# Shaping a minibinder against a helix-turn-helix protein

A tryptophan stands out from one helix of the target, a helix-turn-helix protein from Hyphomicrobiales. Its broad ring lies next to a glycine and a turn away from an alanine, and an 82-residue minibinder is modelled against this uneven surface. The structures here are computed rather than measured, as is every judgment that a mutation strengthens, weakens or preserves binding.

Target sequence: MVNRFQVCAARGWLGISQQELADLSGVAKRTIAHLETGDRIPHDRTLRDIQQALESRGVEFVFENGRGIGLRVHSPDWMDLRK

Starting binder: MSREERLRALRELLEEFSRETGIELSESQKREAEAFYDFIPSLGVDDLREVIRYAIEMTKANGGKGPVDIIGAQMLIFANNQ

The two are predicted to dock like this:
């Protein structure tokens, strides 16, 4: 399942706020905020909803042995910033 | 390089980030950047300098929103988009 670092990084790349992710995922903003601070890990269904919302915007989450380790992006925005 | 040395290097680069973007990072934001860097031990300090340079450019392009989110994003992307 995605972890707080992956969620925060994906939002940073997409340029969306916690409220915008809440709107996109159907998950309460407070739940996203608590996840990202590390205070609370939501249930698996909630993590899947967050993950699917972010994936729908073109983010790929990288896992190793079931542990979230990274983020890949397929958007040319990564390439444009390097220009 | 020790963890302490890596985090000191990060703190110096965060000062450069603030100077280049005009965004003052709170102590809490700096600690979050440290947590991100600890999460990716394979990211060396030379790579971190490039990550911070990209983060400065992206932050300027997006009007300064979510600077730590952007720094964390660049760390994870740099590590996995080689």
């Amino acid at each position: 399942m995605v972890n707080r670092f992956q969620v925060c990084a994906a939002r940073g790349w997409l340029g969306i706020s916690q409220q915008e992710l809440a709107d996109l995922s159907g998950v309460a903003k407070r739940t996203i905020a608590h996840l990202e601070t590390g205070d609370r890990i939501p249930h698996d269904r909630t993590l899947r909803d967050i993950q699917q919302a972010l994936e729908s915007r073109g983010v790929e989450f990288v896992f190793e042995n079931g542990r979230g380790i990274g983020l890949r992006v397929h958007s040319p925005d990564w390439m444009d910033l390097r220009k | 390089m020790s963890r302490e040395e890596r985090l000191r290097a990060l703190r110096e680069l965060l000062e450069e980030f603030s100077r280049e973007t005009g965004i003052e990072l709170s102590e809490s934001q700096k600690r979050e950047a440290e947590a991100f860097y600890d999460f990716i031990p394979s990211l060396g300090v030379d790579d971190l300098r490039e990550v911070i340079r990209y983060a400065i450019e992206m932050t300027k392009a997006n009007g300064g929103k979510g600077p730590v989110d952007i720094i964390g994003a660049q760390m994870l992307i740099f590590a996995n988009n080689q």

The binder's helix 2 gathers Ala35, Phe36 and Phe39 around target Phe5, while helix 3 sets Met58 against target Trp13. Helix 4 runs along the same target helix and reaches the strand that carries target Ile69 to Arg72. Each variant is built on the baseline, the best design so far, which at first is the starting binder.

## The surface around target Trp13 and Phe5

Applied to the starting binder, p.Ile70Ala yields a much looser predicted binder. Ile70, on binder helix 4, only grazes target Gly12, and the alanine variant cannot be placed reliably on the target. So faint a contact does not explain the loss, though the larger side chain may support the binder's own fold. The baseline keeps Ile70.

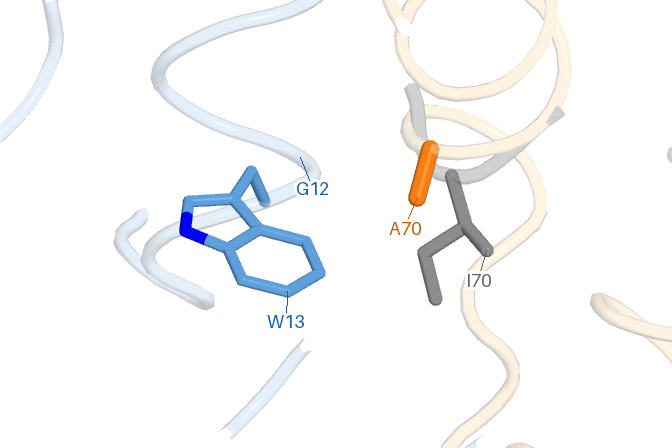
The p.Ile70Ala variant is laid onto the earlier pose, with the old side chain gray, the new one orange, and target Gly12 and Trp13 blue. Dashes in these pictures mark polar contacts in a single prediction; a bond that most other predictions lack is treated as absent in the text.

If p.Tyr54Val and p.Ala73Ile are made together, binding is expected to be severely compromised. Binder Tyr54, on helix 3, brushes target Arg82, while Ala73, on helix 4, nestles against target Ala9, Gly12 and Trp13. No dependable complex emerges. A branched isoleucine may crowd a space suited to a methyl group, but either mutation could be responsible, and neither is kept.

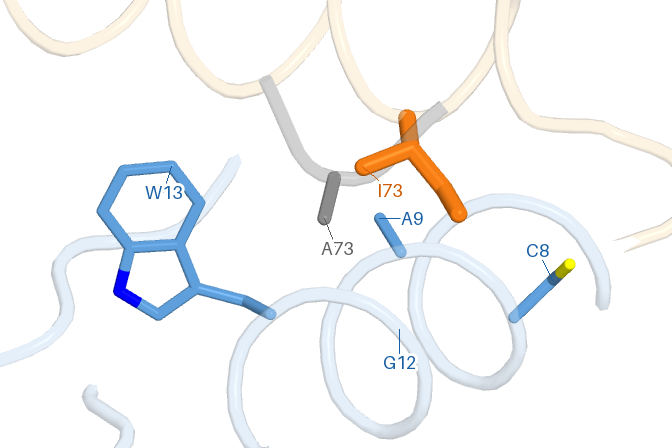
The p.Ala73Ile mutation is shown beside target Cys8, Ala9, Gly12 and Trp13.

If we introduce p.Phe36Asp and p.Leu76Ala, we see far looser predicted binding. In the baseline, binder Phe36 covers target Phe5 and Cys8, and Leu76 on helix 4 sits among target Gln6, Ala9, Gly70 and Leu71. The variant's position is uncertain, but it plausibly puts a charge against one nonpolar patch while leaving a cavity at another. We discard both mutations.

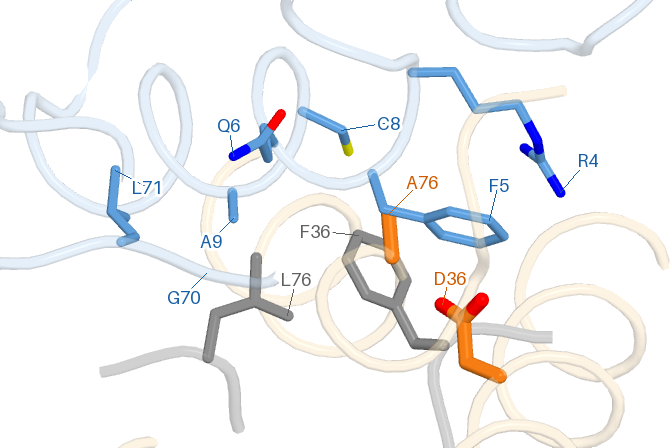
Laid onto the earlier pose, p.Phe36Asp and p.Leu76Ala appear near target Phe5, Cys8, Ala9 and Leu71.

Swapped into the baseline, p.Phe39Tyr and p.Met58Glu greatly impair modelled binding. Binder Phe39 rests on target Asn3, Phe5 and Ile69, and Met58 leans on target Trp13; the new contacts cannot be assigned. Tyrosine adds a hydroxyl that needs a partner, and glutamate brings charge to an aromatic surface. Either could be costly, and the baseline stands.

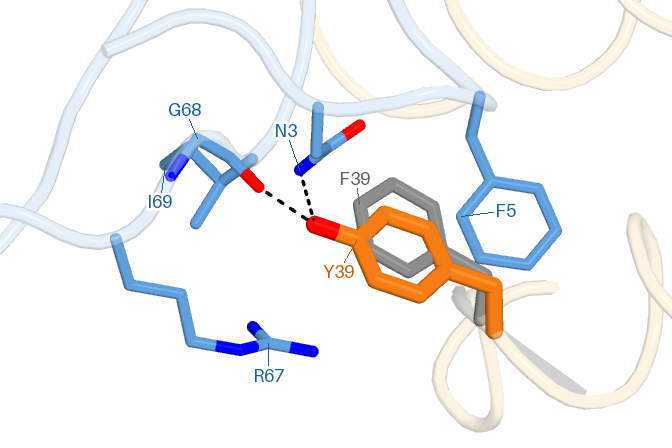
The p.Phe39Tyr mutation is shown with target Asn3, Phe5 and Ile69.

The pair under evaluation is p.Ile70His with p.Gly72Ile, and the result is predicted to bind far more loosely than the baseline. On binder helix 4, Ile70 and Gly72 only skim target Gly12 and Ala9, respectively. The variant has no trustworthy placement and is dropped. Glycine often allows helices to approach closely, so added bulk may interfere, although the histidine could matter as much.

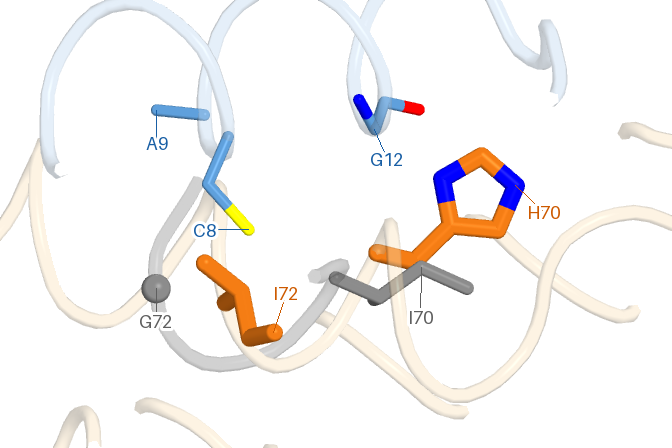
Target Cys8, Ala9 and Gly12 are drawn alongside p.Ile70His and p.Gly72Ile.

The variant carrying p.Glu57Val and p.Leu76Ile is computed to bind much less tightly than the baseline. Binder Glu57, on helix 3, hardly reaches target Leu81, whereas Leu76 spans the target's helix and strand. Isoleucine branches closer to the backbone than leucine and may fit that space poorly. With two mutations and no settled complex, this remains an inference, and neither carries forward.

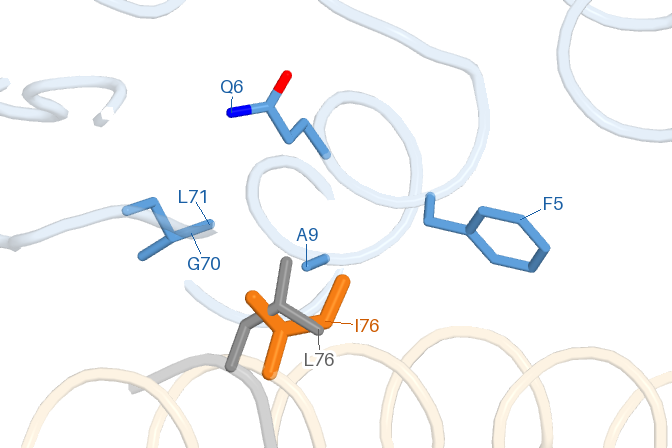
The p.Leu76Ile mutation appears among target Gln6, Ala9, Gly70 and Leu71.

## The aromatic pair and the salt bridges

Applied to the baseline, p.Glu32Ser and p.Phe39Asp yield a far weaker predicted binder. Binder Glu32, on helix 2, forms a salt bridge with target Arg4 that serine cannot reproduce. Aspartate also lacks the broad face that Phe39 offers target Phe5 and Ile69. Both losses may contribute to the lack of a clear binding mode, and the pair is set aside.

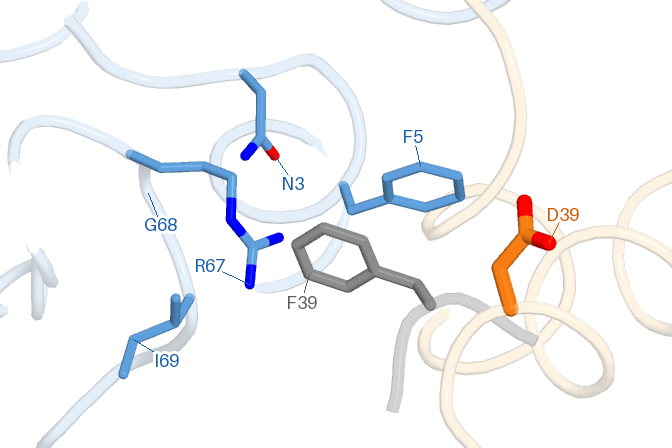
The p.Phe39Asp mutation is overlaid on the earlier pose near target Asn3, Phe5 and Ile69.

If p.Phe36Leu and p.Asp69Leu are made, predicted binding suffers heavily. Binder Asp69, on helix 4, touches target Cys8 and pairs with target Arg11, but lies near the like charge of target Glu36. Leucine removes attraction and repulsion together, while binder position 36 loses its ring. The new arrangement is too uncertain to interpret, and we keep neither mutation.

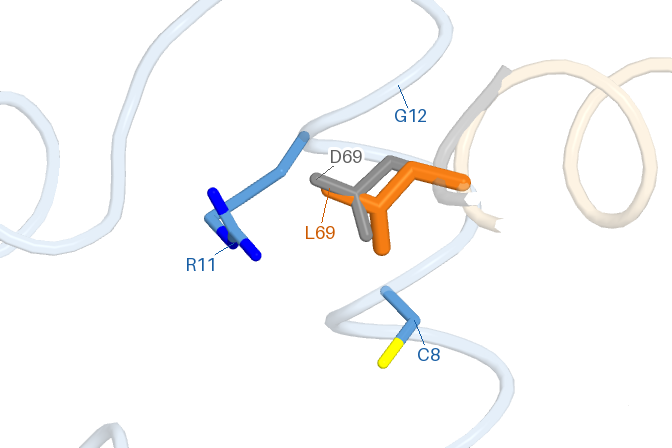
The p.Asp69Leu mutation is shown beside target Cys8, Arg11 and Gly12.

If we introduce p.Phe36Ile and p.Phe39Leu, we see much looser binding in the model. Both original binder rings contact target Phe5, and without them no reliable complex is found. The replacements are still hydrophobic, which suggests that size or aromatic shape matters at one or both positions. The phenylalanines stay.

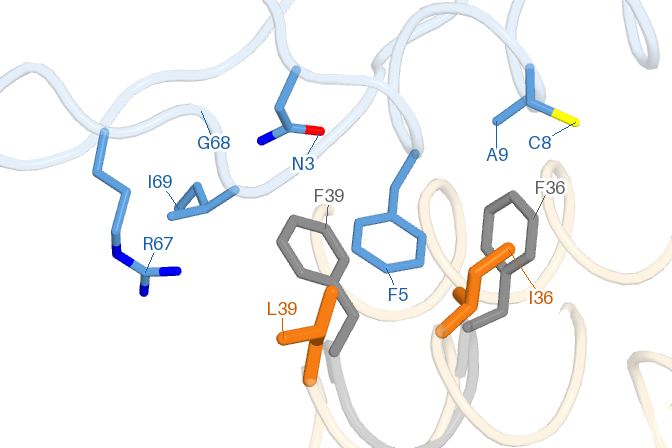
Laid onto the earlier pose, p.Phe36Ile and p.Phe39Leu appear with target Asn3, Phe5, Cys8 and Ile69.

Swapped into the baseline, p.Asp69Asn and p.Leu76Ala sharply reduce expected binding. Asparagine keeps roughly the shape of aspartate but loses the charge that attracts target Arg11. Alanine probably cannot fill the space between target Ala9 and Leu71. The variant's contacts are unresolved, the two effects cannot be separated, and the baseline is unchanged.

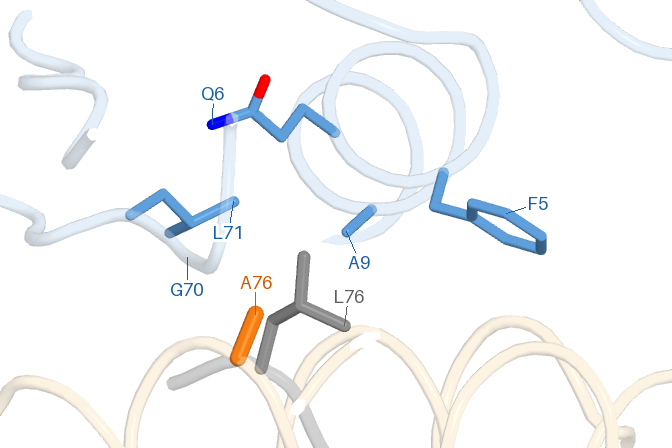
Target Gln6, Ala9, Gly70 and Leu71 are drawn around p.Leu76Ala.

Here we evaluate p.Phe39Leu with p.Met58Phe, and the resulting binder is predicted to be much looser than the baseline. One mutation removes a ring beside target Phe5, and the other adds one beside target Trp13, where flexible methionine may adapt more easily. No credible placement is available to test that idea, and both are dropped.

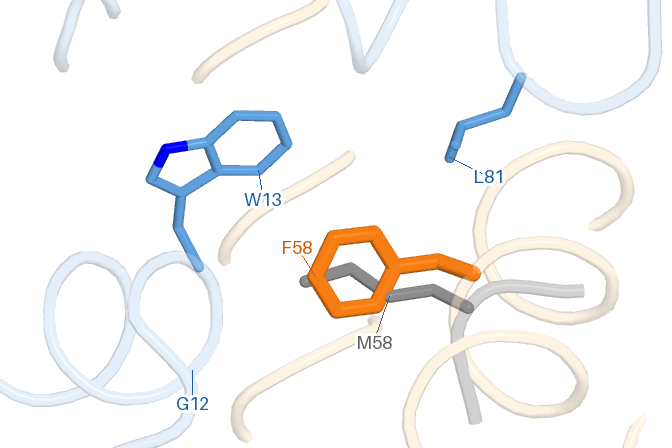
The p.Met58Phe mutation appears with target Gly12, Trp13 and Leu81.

The variant with p.Phe39Leu alone is computed to bind far less tightly than the baseline. It too lacks a well-defined position, so this mutation suffices for a large loss without either earlier partner. Leucine presumably cannot cover target Asn3, Phe5 and Ile69 as the flat ring does. The binder retains Phe39.

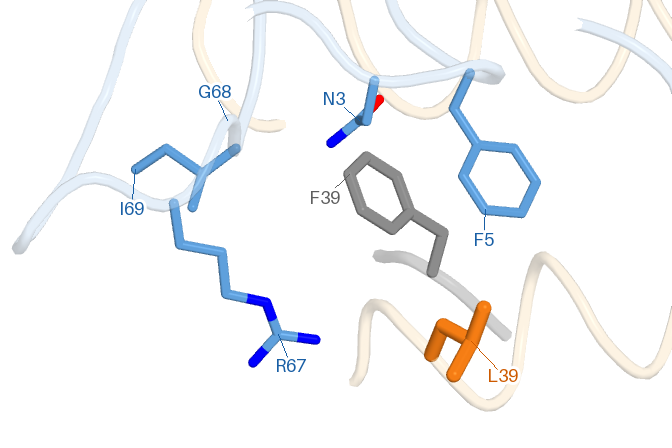
The p.Phe39Leu mutation is shown against target Asn3, Phe5 and Ile69.

Applied together, p.Asp69Ala and p.Ala73Ile yield a much looser modelled binder. The first removes the charge that pairs with target Arg11, and the second adds bulk where binder Ala73 meets target Ala9 and Trp13. Lost attraction and crowding are both plausible, but the bound geometry is in doubt. Neither mutation is kept.

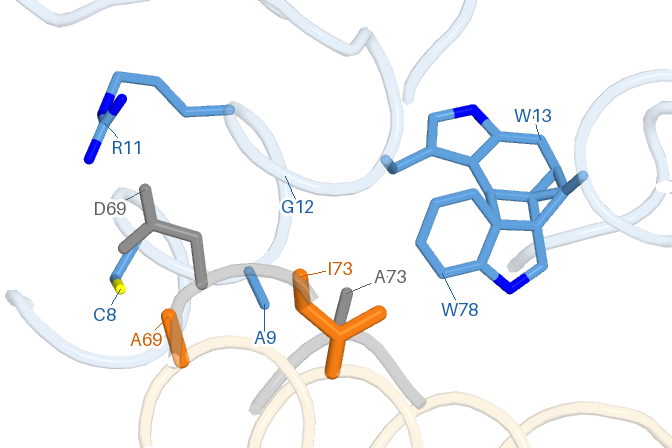
Target Cys8, Ala9, Arg11 and Trp13 are drawn with p.Asp69Ala and p.Ala73Ile.

## Helix 4, the target strand and their neighbours

If p.Asn80Met is made, binding is expected to fall steeply. Binder Asn80, at the end of helix 4, lies against target Gly70 and hydrogen-bonds through its own backbone to target Arg72. The methionine variant cannot be positioned with confidence and is discarded. A long nonpolar side chain may be a poor neighbour for the strand's polar backbone.

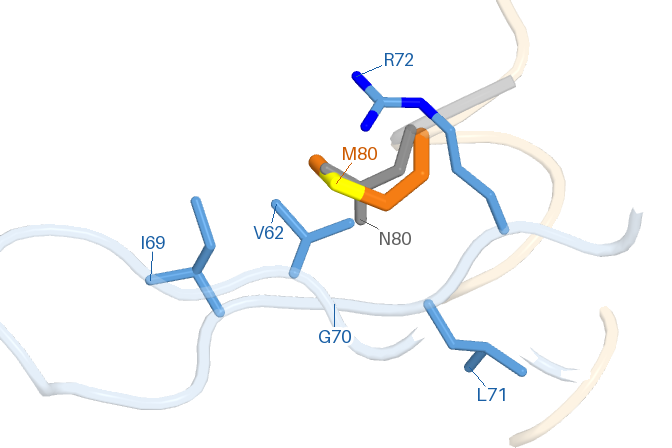
The p.Asn80Met mutation appears beside target Val62, Ile69, Gly70 and Arg72.

If we introduce p.Phe36Ala and p.Phe39Met, we see far weaker predicted binding. Alanine strips away most of a side chain that covers target Phe5 and Cys8, and methionine replaces the neighbouring ring with a flexible chain. No convincing complex results, consistent with a need for aromatic packing here. The baseline stays as it is.

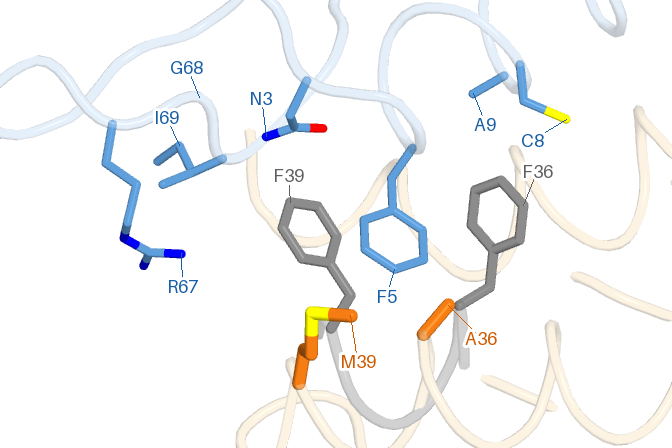
Overlaid on the earlier pose, p.Phe36Ala and p.Phe39Met are shown with target Asn3, Phe5, Cys8 and Ile69.

Swapped into the baseline, p.Asn80His boosts predicted binding. Histidine preserves the contact with target Gly70 and the backbone hydrogen bond to target Arg72. It also presses against target Ile69 and hydrogen-bonds to that residue's backbone, while binder Gln74 gains contact with target Trp78. A polar side chain that engages the strand may explain why histidine fares better than methionine. This variant becomes the baseline.

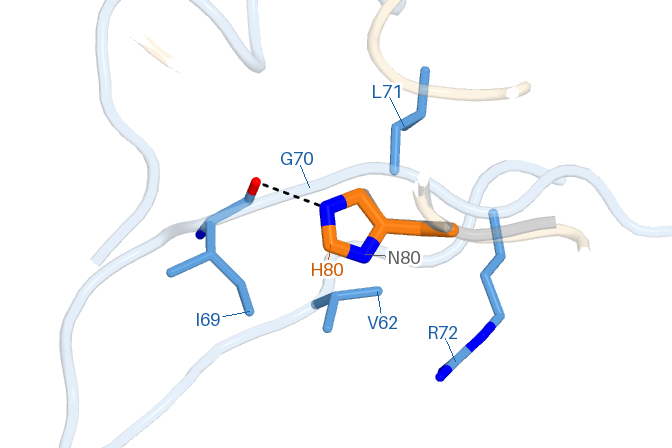
The p.Asn80His mutation is shown with target Val62, Ile69, Gly70 and Arg72.

We now evaluate p.Asp69Glu with p.His80Asn, and the resulting binder is predicted to be far tighter than the baseline. Binder Glu69 keeps the contact with target Cys8 and the salt bridge to target Arg11, without the close approach to target Glu36. The restored Asn80 retains both hydrogen bonds to the strand and now rests on target Val62 and Gly70. Binder Asn81 gains a hydrogen bond to the backbone of target Leu71, while binder Ala73 and Gln74 lose their packing against target Gly12 and Trp78, respectively.

Because position 80 reverts, this variant differs from the starting binder only by p.Asp69Glu, which therefore accounts for the gain over the start. The extra methylene probably lets the carboxylate avoid repulsion while still reaching its partner. Glu69 and Asn80 carry forward.

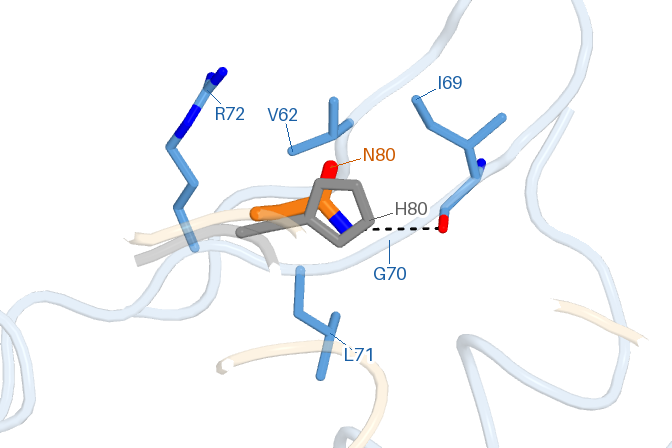
The p.His80Asn mutation is shown with target Val62, Ile69, Gly70 and Arg72.

The variant carrying p.Ile40Val and p.Asn81Ser is computed to bind more tightly than the baseline. Both positions lie in binder loops. Ile40 has no consistent target contact, and valine just brushes target Ile69. Asn81 touches target Arg72 and hydrogen-bonds with target Leu71 and Arg82; serine gives these up and settles against target Trp78, as does binder Tyr54. Packing around that ring may outweigh the lost bonds, but neither mutation can be credited alone. Both are kept.

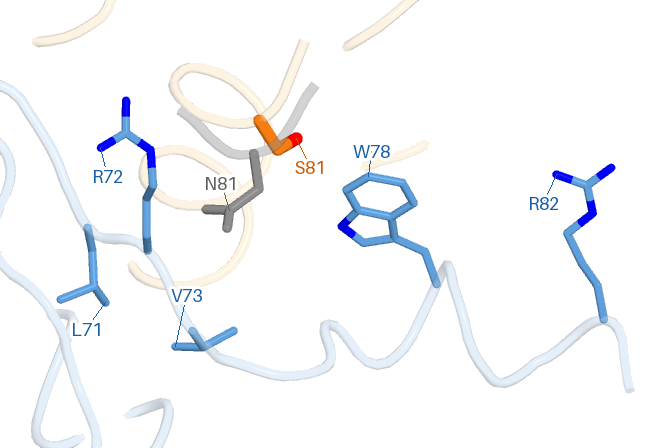
The p.Asn81Ser mutation appears with target Leu71, Arg72, Trp78 and Arg82.

## The interface as a whole

The best design carries p.Ile40Val, p.Asp69Glu and p.Asn81Ser. Its interface is modelled with confidence, and its predicted binding is far better than that of the starting binder.

Final binder: MSREERLRALRELLEEFSRETGIELSESQKREAEAFYDFVPSLGVDDLREVIRYAIEMTKANGGKGPVEIIGAQMLIFANSQ

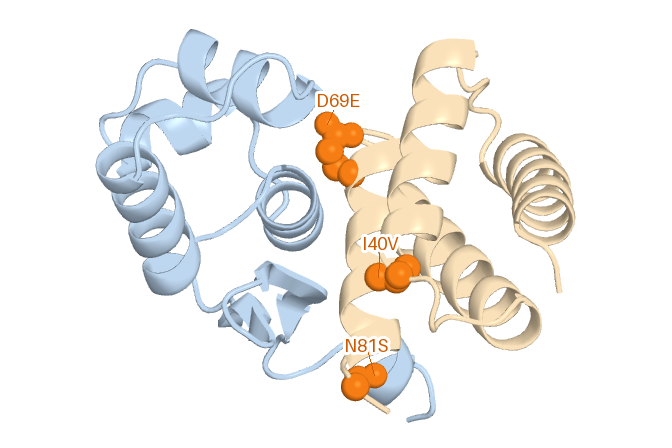
The final complex shows the target in pale blue and the binder in pale orange, with side chains that differ from the start as orange spheres.

The predictions favor a binder that meets target Phe5 with phenylalanines at positions 36 and 39, the evidence being most direct for Phe39. They favor glutamate at binder position 69, pairing with target Arg11 while avoiding target Glu36, and isoleucine over alanine at binder position 70. Beside the target strand, binder position 80 suits a hydrogen-bonding side chain such as asparagine or histidine.

Other preferences rest on paired mutations and are less certain. They include binder Glu32 opposite target Arg4, flexible Met58 and small Ala73 against target Trp13, and Leu76 between the target's helix and strand. Binder Val40 and Ser81 are favored together, accompanied by new packing on target Trp78.

The predictions argue against removing the helix 2 rings, putting charge on nonpolar patches, adding bulk where helix 4 approaches the target closely, neutralizing binder position 69, or placing methionine at binder position 80.